The target is a CheW-like domain-containing protein from Deinococci, possibly a single domain of it.

Target sequence: MDAIRGEATVAGRRGVLVADERVGLVWEAAVAVGEFKELVEHCGLGNLLEVSDSSGSYRAMARRWWVLPLGDEMLVRIALERVMAA

Starting nanobody, numbered sequentially along the chain: QVQLQESGGGLVQAGGSLRLSCAASGRTFGINLMGWYRQAPGKERELVATITDNGYADYADSVRGRFTIARDNAKNTVYLQMNSLNPEDTAVYYCNAFRAYEGTPGYDDYWGQGTQVTVSS

In silico complex, binder last:
Amino acid sequence: MDAIRGEATVAGRRGVLVADERVGLVWEAAVAVGEFKELVEHCGLGNLLEVSDSSGSYRAMARRWWVLPLGDEMLVRIALERVMAA
Amino acid sequence: QVQLQESGGGLVQAGGSLRLSCAASGRTFGINLMGWYRQAPGKERELVATITDNGYADYADSVRGRFTIARDNAKNTVYLQMNSLNPEDTAVYYCNAFRAYEGTPGYDDYWGQGTQVTVSS
């Protein structure tokens, strides 16, 4: 069962966490076209991401992502895998 | 595996116009964004304009209303029409092409060699 878990910040950007039954924890955000490249570079393979949600702050890595144009914004979905503190 | 070839730079009087071109060749499928950045001496490189593969453009506030970006997907070419130029626009202008892979969290970031734009007062 997919469920919205609530607001979460990843890489300093507001978005929503969704618990996807097939993929796990997914962060979704609509970002301005001019900010899209920086977000993708920050969240790239191997980078540790600071995640803040209602449970607090933790670190994660992107496992997969999907990018869709949405008018003047880009919808980014990132499957996150939580990583123990470094 | 993507090469970017810039053209159209040069010297122009304040108030004048220039049109920059950037042709992409190689493995161009899946490029999400093309755009222009600029770097003046002693300053950080800054975004000027970007355009998505479906034609949606965004601009830095300092150039909005004066510059227009356009993309010809059939030619894999992006253009920057620069009008009402002032000396503050003097910089090396770099073409950029950016591809975020679907699925795998990876990306490609390609840069041209730059073209000088000089606006004299």
């Amino acid at each position: 069962m997919d469920a919205i878990r609530g607001e979460a910040t990843v890489a300093g950007r507001r978005g929503v966490l969704v618990a996807d039954e097939r993929v796990g924890l997914v962060w979704e955000a609509a970002v301005a076209v001019g900010e899209f490249k920086e977000l993708v570079e920050h969240c790239g393979l191997g980078n540790l991401l600071e995640v803040s949600d209602s449970s607090g702050s933790y670190r994660a890595m992107a496992r997969r992502w999907w990018v869709l144009p949405l008018g003047d914004e880009m919808l980014v979905r990132i499957a996150l895998e939580r990583v123990m503190a470094a | 595996q993507v090469q970017l070839q810039e053209s159209g730079g040069g010297l122009v009087q304040a108030g004048g116009s220039l049109r920059l071109s950037c042709a992409a060749s190689g493995r161009t499928f899946g490029i999400n964004l093309m755009g222009w950045y600029r770097q003046a001496p002693g300053k950080e490189r800054e975004l000027v304009a970007t355009i998505t593969d479906n034609g949606y453009a965004d601009y830095a506030d300092s150039v909005r209303g004066r510059f227009t970006i356009a993309r010809d997907n059939a030619k894999n070419t992006v253009y920057l029409q620069m009008n009402s130029l002032n000396p503050e626009d003097t910089a090396v202008y770099y073409c950029n092409a950016f591809r975020a892979y679907e699925g795998t969290p990876g990306y490609d970031d390609y840069w041209g060699q730059g073209t000088q734009v000089t606006v004299s007062s």

All structures and binding outcomes here are computed rather than measured.

## Candidate 1: positions 102, 107 and 109

Three mutations in the binder's CDR3 loop, glutamate 102 to valine, tyrosine 107 to histidine and aspartate 109 to glycine, are together predicted to diminish binding. In the starting design, Glu102 only grazes the target, Tyr107 rests against target Val40 and Glu41, and Asp109 forms a salt bridge with target Lys37 while lying near the like charge of Glu41.

Glycine cannot keep that bridge, and histidine offers a smaller, more polar ring. Either could matter, but the mutations come together and the candidate cannot be placed reliably on the target. The starting sequence remains the working design.

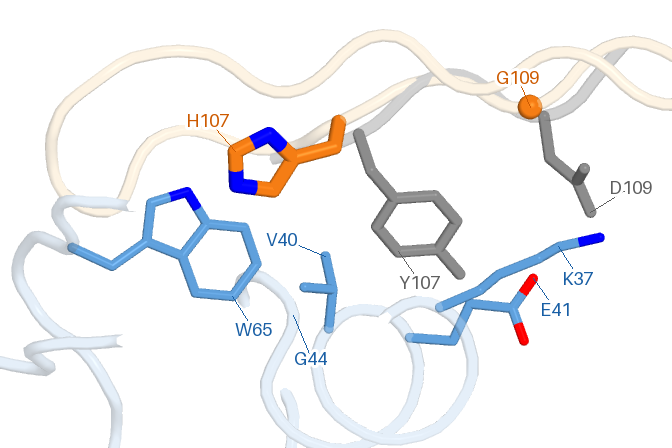
Tyrosine 107 to histidine and aspartate 109 to glycine are overlaid on the earlier pose, with old side chains gray, new ones orange, and target Lys37, Val40 and Glu41 blue. Here and below, any dashes link polar atoms that lie close in one sampled model; the text follows the consensus of the predictions, so the two can differ.

## Candidate 2: asparagine at 98

With phenylalanine 98 to asparagine, also in CDR3, predicted affinity falls. The original ring lies across Phe36, Lys37, Val40 and Glu41 on a target helix. No dependable complex emerges for asparagine, whose small polar amide probably cannot cover this surface, where even the charged residues offer hydrocarbon stems.

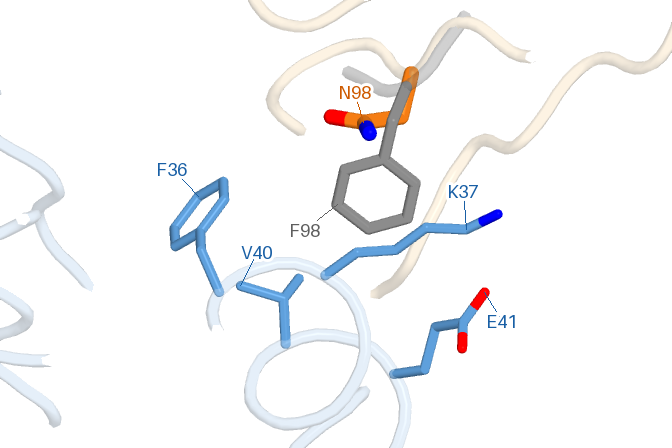
Phenylalanine 98 to asparagine is overlaid on the earlier pose beside target Phe36, Lys37, Val40 and Glu41.

## Candidate 3: leucine at 98

Phenylalanine 98 to leucine is predicted to be damaging. Leucine preserves hydrophobicity but lacks the broad, flat face that meets target Phe36 and its neighbors. The binding geometry becomes uncertain, suggesting that nonpolar character alone is insufficient.

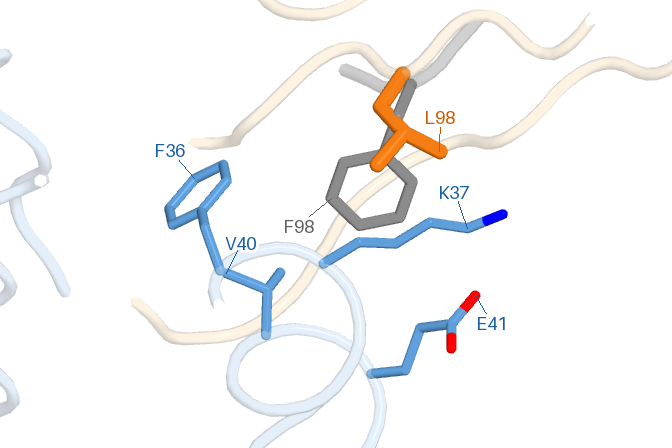
Phenylalanine 98 to leucine is superimposed on the earlier pose with target Phe36, Lys37, Val40 and Glu41.

## Candidate 4: isoleucine at 98

Phenylalanine 98 to isoleucine brings a predicted loss, with no reliable bound arrangement. Isoleucine branches closer to the backbone than leucine does, yet neither shape appears to replace the ring against the target helix.

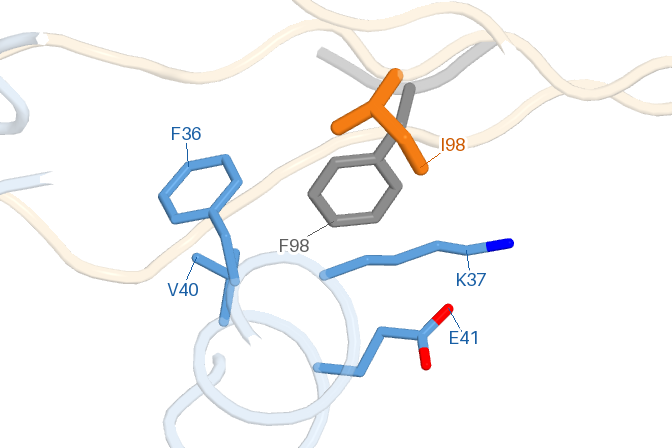
Phenylalanine 98 to isoleucine is laid onto the earlier pose near target Phe36, Lys37, Val40 and Glu41.

## Candidate 5: leucine at 107

On mutating tyrosine 107 to leucine, predicted affinity decreases. Tyrosine covers target Val40 and Glu41, a mixed surface that plausibly suits a ring with a polar tip. Leucine is shorter and wholly nonpolar, though its own contacts cannot be established.

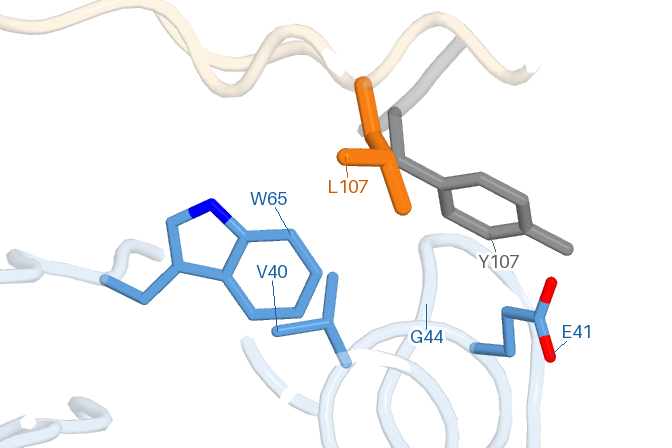
Tyrosine 107 to leucine is overlaid on the earlier pose with target Val40, Glu41, Gly44 and Trp65.

## Candidate 6: lysine at 107

Tyrosine 107 to lysine is predicted to diminish binding. Lysine could in principle pair with target Glu41, but no trustworthy complex supports this. A flexible charged chain may be a poor substitute for a ring lying against target Val40.

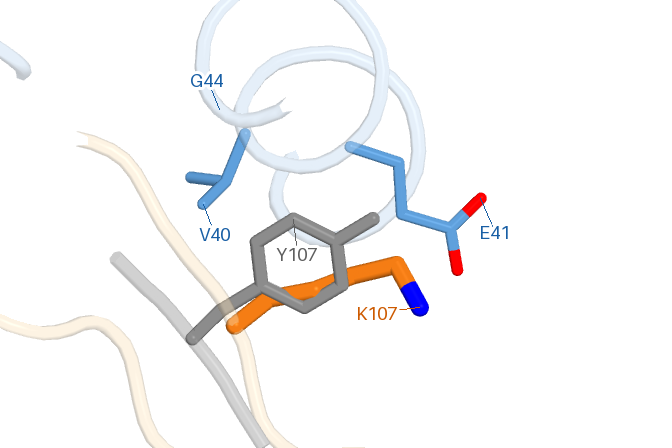
Tyrosine 107 to lysine is shown with target Val40, Glu41 and Gly44.

## Candidate 7: positions 33, 98 and 106

Leucine 33 to aspartate, phenylalanine 98 to histidine and glycine 106 to alanine together give a predicted loss. Binder Leu33, in CDR1, and Phe98 both lean on target Phe36, while binder Gly106 just brushes target Trp65. Surrounding Phe36 with a charge and a polar ring is probably unfavorable, but the candidate's placement is unresolved and no mutation can be singled out.

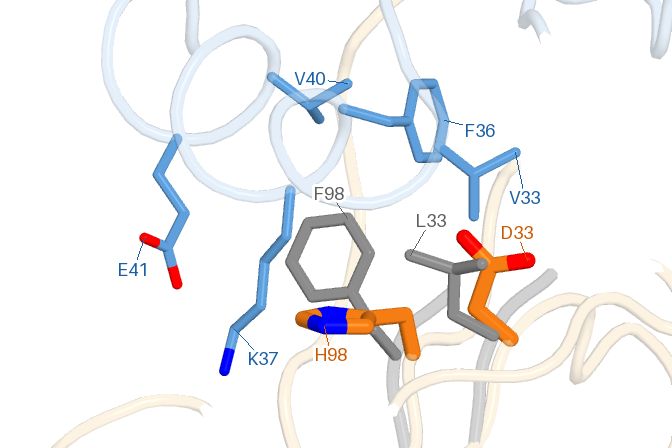
Phenylalanine 98 to histidine and leucine 33 to aspartate are overlaid on the earlier pose near target Val33, Phe36, Lys37 and Val40.

## Candidate 8: arginine at 107

Tyrosine 107 to arginine is predicted to be damaging, and leaves the binding mode unclear. Arginine ends in a flat group, but like lysine it carries a positive charge. The original aromatic contact with target Val40 and Glu41 seems more valuable than a possible salt bridge.

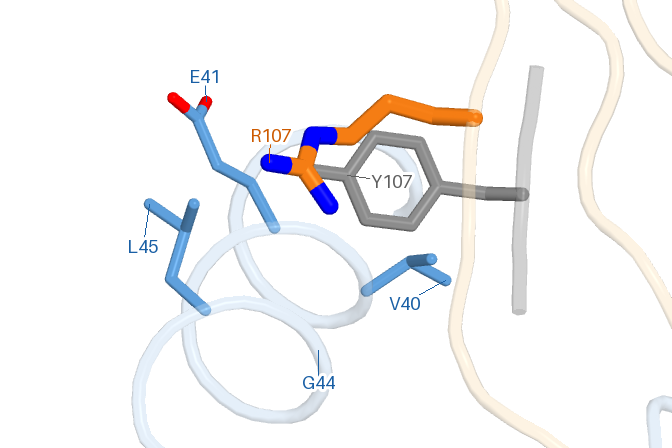
Tyrosine 107 to arginine appears beside target Val40, Glu41, Gly44 and Leu45.

## Candidate 9: asparagine at 56

Tyrosine 56 to asparagine, in CDR2, is predicted to be tolerated, with essentially no change in binding. Tyrosine rests on Gly71 and Asp72 in a target loop, whereas asparagine hydrogen-bonds to the Gly71 backbone. The polar bond may compensate for the lost packing. The working design keeps Tyr56.

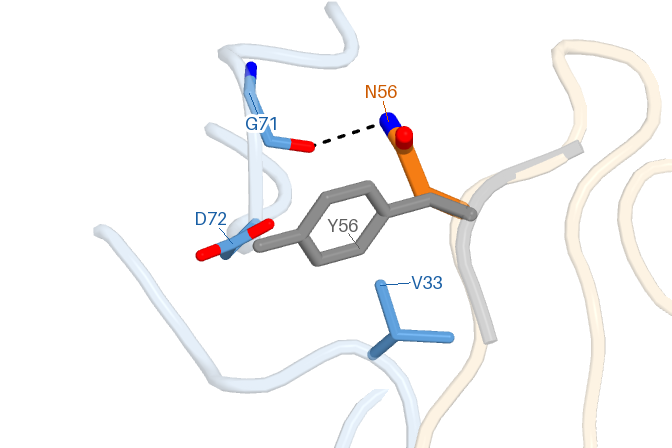
Tyrosine 56 to asparagine is shown with target Val33, Gly71 and Asp72.

## Candidate 10: methionine at 98

With phenylalanine 98 to methionine, predicted affinity falls. Methionine can adapt to many hydrophobic surfaces, yet here it yields no convincing complex. The patch around target Phe36 and Val40 appears to need the shape of the phenyl ring.

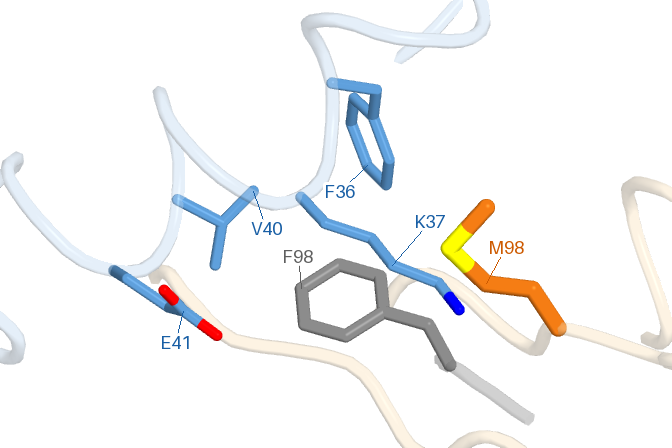
Phenylalanine 98 to methionine appears with target Phe36, Lys37, Val40 and Glu41.

## Candidate 11: lysine at 56

Tyrosine 56 to lysine produces a predicted loss. Although target Asp72 offers an opposite charge nearby, the candidate has no well-defined position on the target. Lysine may reproduce neither tyrosine's packing nor the short-reach hydrogen bond of asparagine.

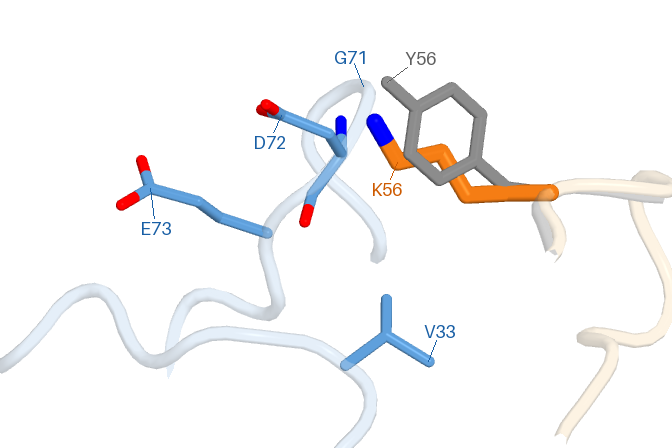
Tyrosine 56 to lysine is laid onto the earlier pose beside target Val33, Gly71, Asp72 and Glu73.

## Candidate 12: serine at 106

Glycine 106 to serine is predicted to boost binding. Both residues make only glancing contact with target Trp65, so the contacts do not explain the gain. Replacing glycine may restrict CDR3 and reduce the cost of ordering it on binding. Ser106 enters the working design.

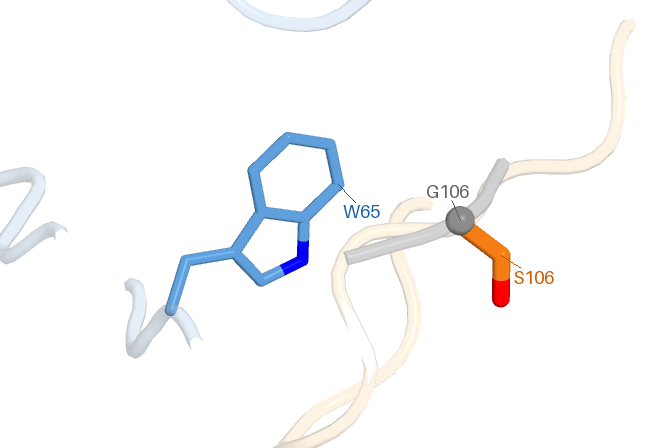
Glycine 106 to serine is shown beside target Trp65.

## Candidate 13: valine at 100

With alanine 100 to valine, predicted affinity rises. Alanine at this CDR3 position already touches target Phe36 and Val40. Valine keeps both and also reaches Trp65 on a target strand, so its added methyl groups probably fill hydrophobic space between helix and strand. Val100 is carried forward alongside Ser106.

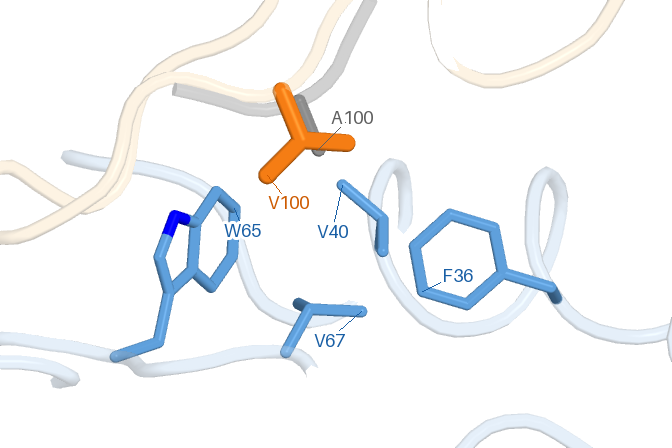
Alanine 100 to valine appears among target Phe36, Val40, Trp65 and Val67.

## Candidate 14: positions 50, 102 and 103

Threonine 50 to leucine, glutamate 102 to valine and glycine 103 to tyrosine are jointly predicted to be damaging. Position 50, in CDR2, stays against target Val33, and position 102 remains marginal. Gly103, however, shares a backbone hydrogen bond with target Trp65, which Tyr103 gives up while only skimming target Arg63 and Arg64.

Contacts shift elsewhere too. Binder Leu33, Leu47 and Asp58 lose their packing against target Phe36, Gly34 and Val33, respectively. Binder Asn54 and Tyr56 gain contact with target Pro69 and Val33, and binder Asn96 gains a hydrogen bond to target Lys37. The bulky tyrosine may disturb the backbone pairing and shift the binder, but its effect is not isolated. None of these mutations is kept.

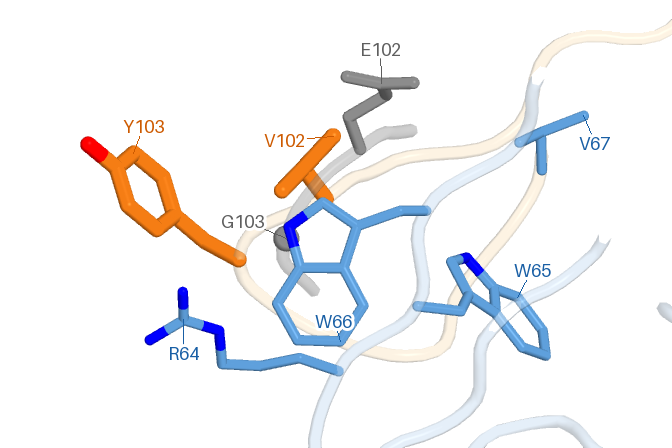
Glycine 103 to tyrosine and glutamate 102 to valine are shown along target Arg64, Trp65, Trp66 and Val67.

## Candidate 15: positions 105, 106 and 107

Combining proline 105 to serine, serine 106 to glycine and tyrosine 107 to lysine causes a large predicted loss. In the working design, Pro105 nestles against target Leu45, Ala62, Arg63 and Trp65 and makes a backbone hydrogen bond with Leu45. Serine offers little nonpolar surface for this site.

The other mutations undo the favorable Ser106 and repeat a Tyr107 replacement already predicted to be damaging. The penalties may accumulate, although there is no credible complex to show how. The working design is unchanged.

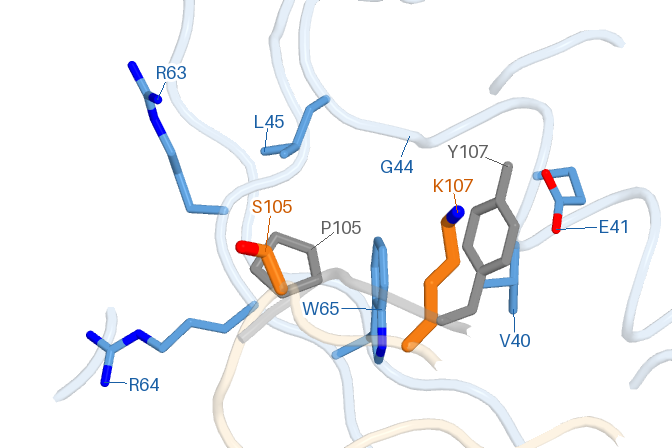
Proline 105 to serine and tyrosine 107 to lysine appear with target Val40, Glu41, Leu45, Arg63 and Trp65.

## Candidate 16: positions 51, 102 and 105

Isoleucine 51 to valine, glutamate 102 to glutamine and proline 105 to leucine are together predicted to be advantageous. Position 51, in CDR2, has no persistent target contact before or after. Gln102 hydrogen-bonds to the backbone of target Val67, which glutamate only grazes, perhaps because an amide can donate a hydrogen bond and a carboxylate cannot.

Leu105 gives up proline's packing and backbone bond with target Leu45, but retains Ala62, Arg63 and Trp65 and adds Gly44. Nearby, binder Thr104 now pairs backbone to backbone with target Trp65, Tyr107 reaches target Gly44, and Val100 trades target Trp65 for Val67. CDR3 seems to settle better along the strand, though no single mutation can take the credit. All three join the working design.

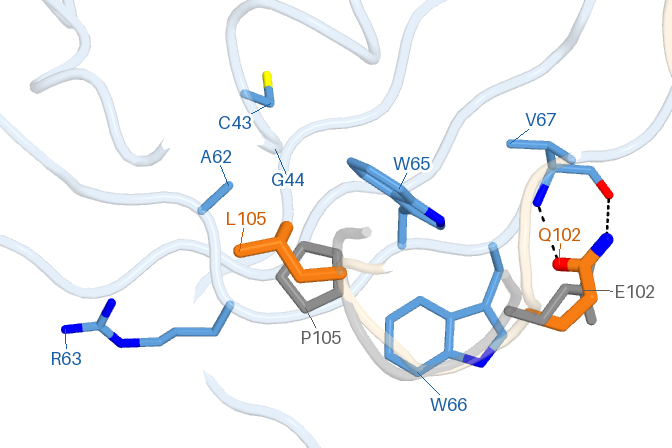
Proline 105 to leucine and glutamate 102 to glutamine are shown with target Gly44, Ala62, Arg63, Trp65 and Val67.

## Candidate 17: isoleucine at 106

Serine 106 to isoleucine leaves predicted affinity about the same. The larger side chain still only brushes target Trp65, while binder Val100 regains contact with that residue. Since such different side chains perform alike, the benefit at 106 may lie in replacing glycine. Ser106 is retained.

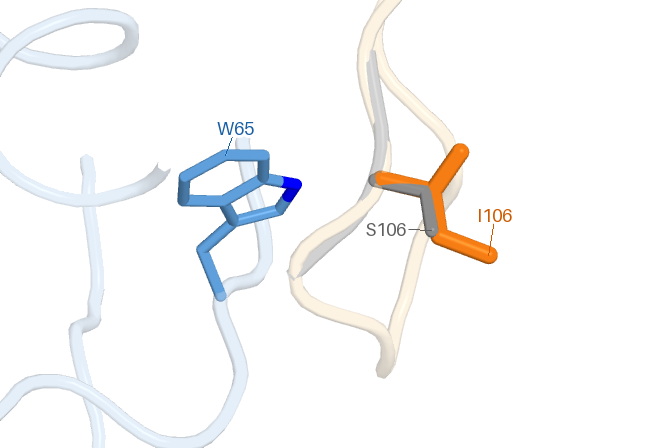
Serine 106 to isoleucine appears beside target Trp65.

## The final design

Candidate 16 is the best design overall, with a large predicted gain in binding over the start and a confidently modelled interface. It differs from the start by Val51, Val100, Gln102, Leu105 and Ser106.

Final sequence: QVQLQESGGGLVQAGGSLRLSCAASGRTFGINLMGWYRQAPGKERELVATVTDNGYADYADSVRGRFTIARDNAKNTVYLQMNSLNPEDTAVYYCNAFRVYQGTLSYDDYWGQGTQVTVSS

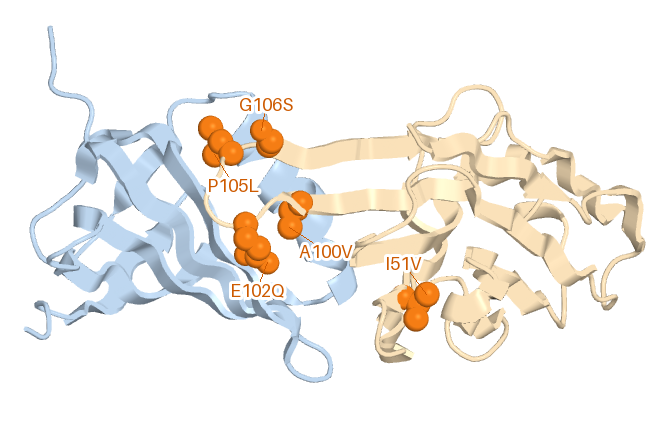
The final complex shows the target in pale blue and the binder in pale orange, with side chains that differ from the start as orange spheres.

## What this target wants

The predictions favor a CDR3 that covers the target helix with side chains and follows the neighboring strand with its backbone. On the helix, they favor aromatic rings at binder Phe98 and Tyr107 and a compact hydrophobic valine at 100, gathered around target Phe36, Val40 and Glu41. Along the strand, binder residues 101, 103 and 104 make backbone hydrogen bonds with target Trp65. An amide at 102 and leucine at 105 are favored as part of a combination that includes Val51.

Binder Leu33 against target Phe36, the salt bridge from Asp109 to target Lys37, and Gly103 seem worth preserving, although each is changed only alongside other mutations. There is more freedom at binder position 106, where serine or isoleucine serves, and at 56, which accepts tyrosine or asparagine. The predictions argue against glycine at 106, aliphatic or polar replacements for Phe98, leucine at 107, and positive charges at 56 or 107, even with acidic target residues close by.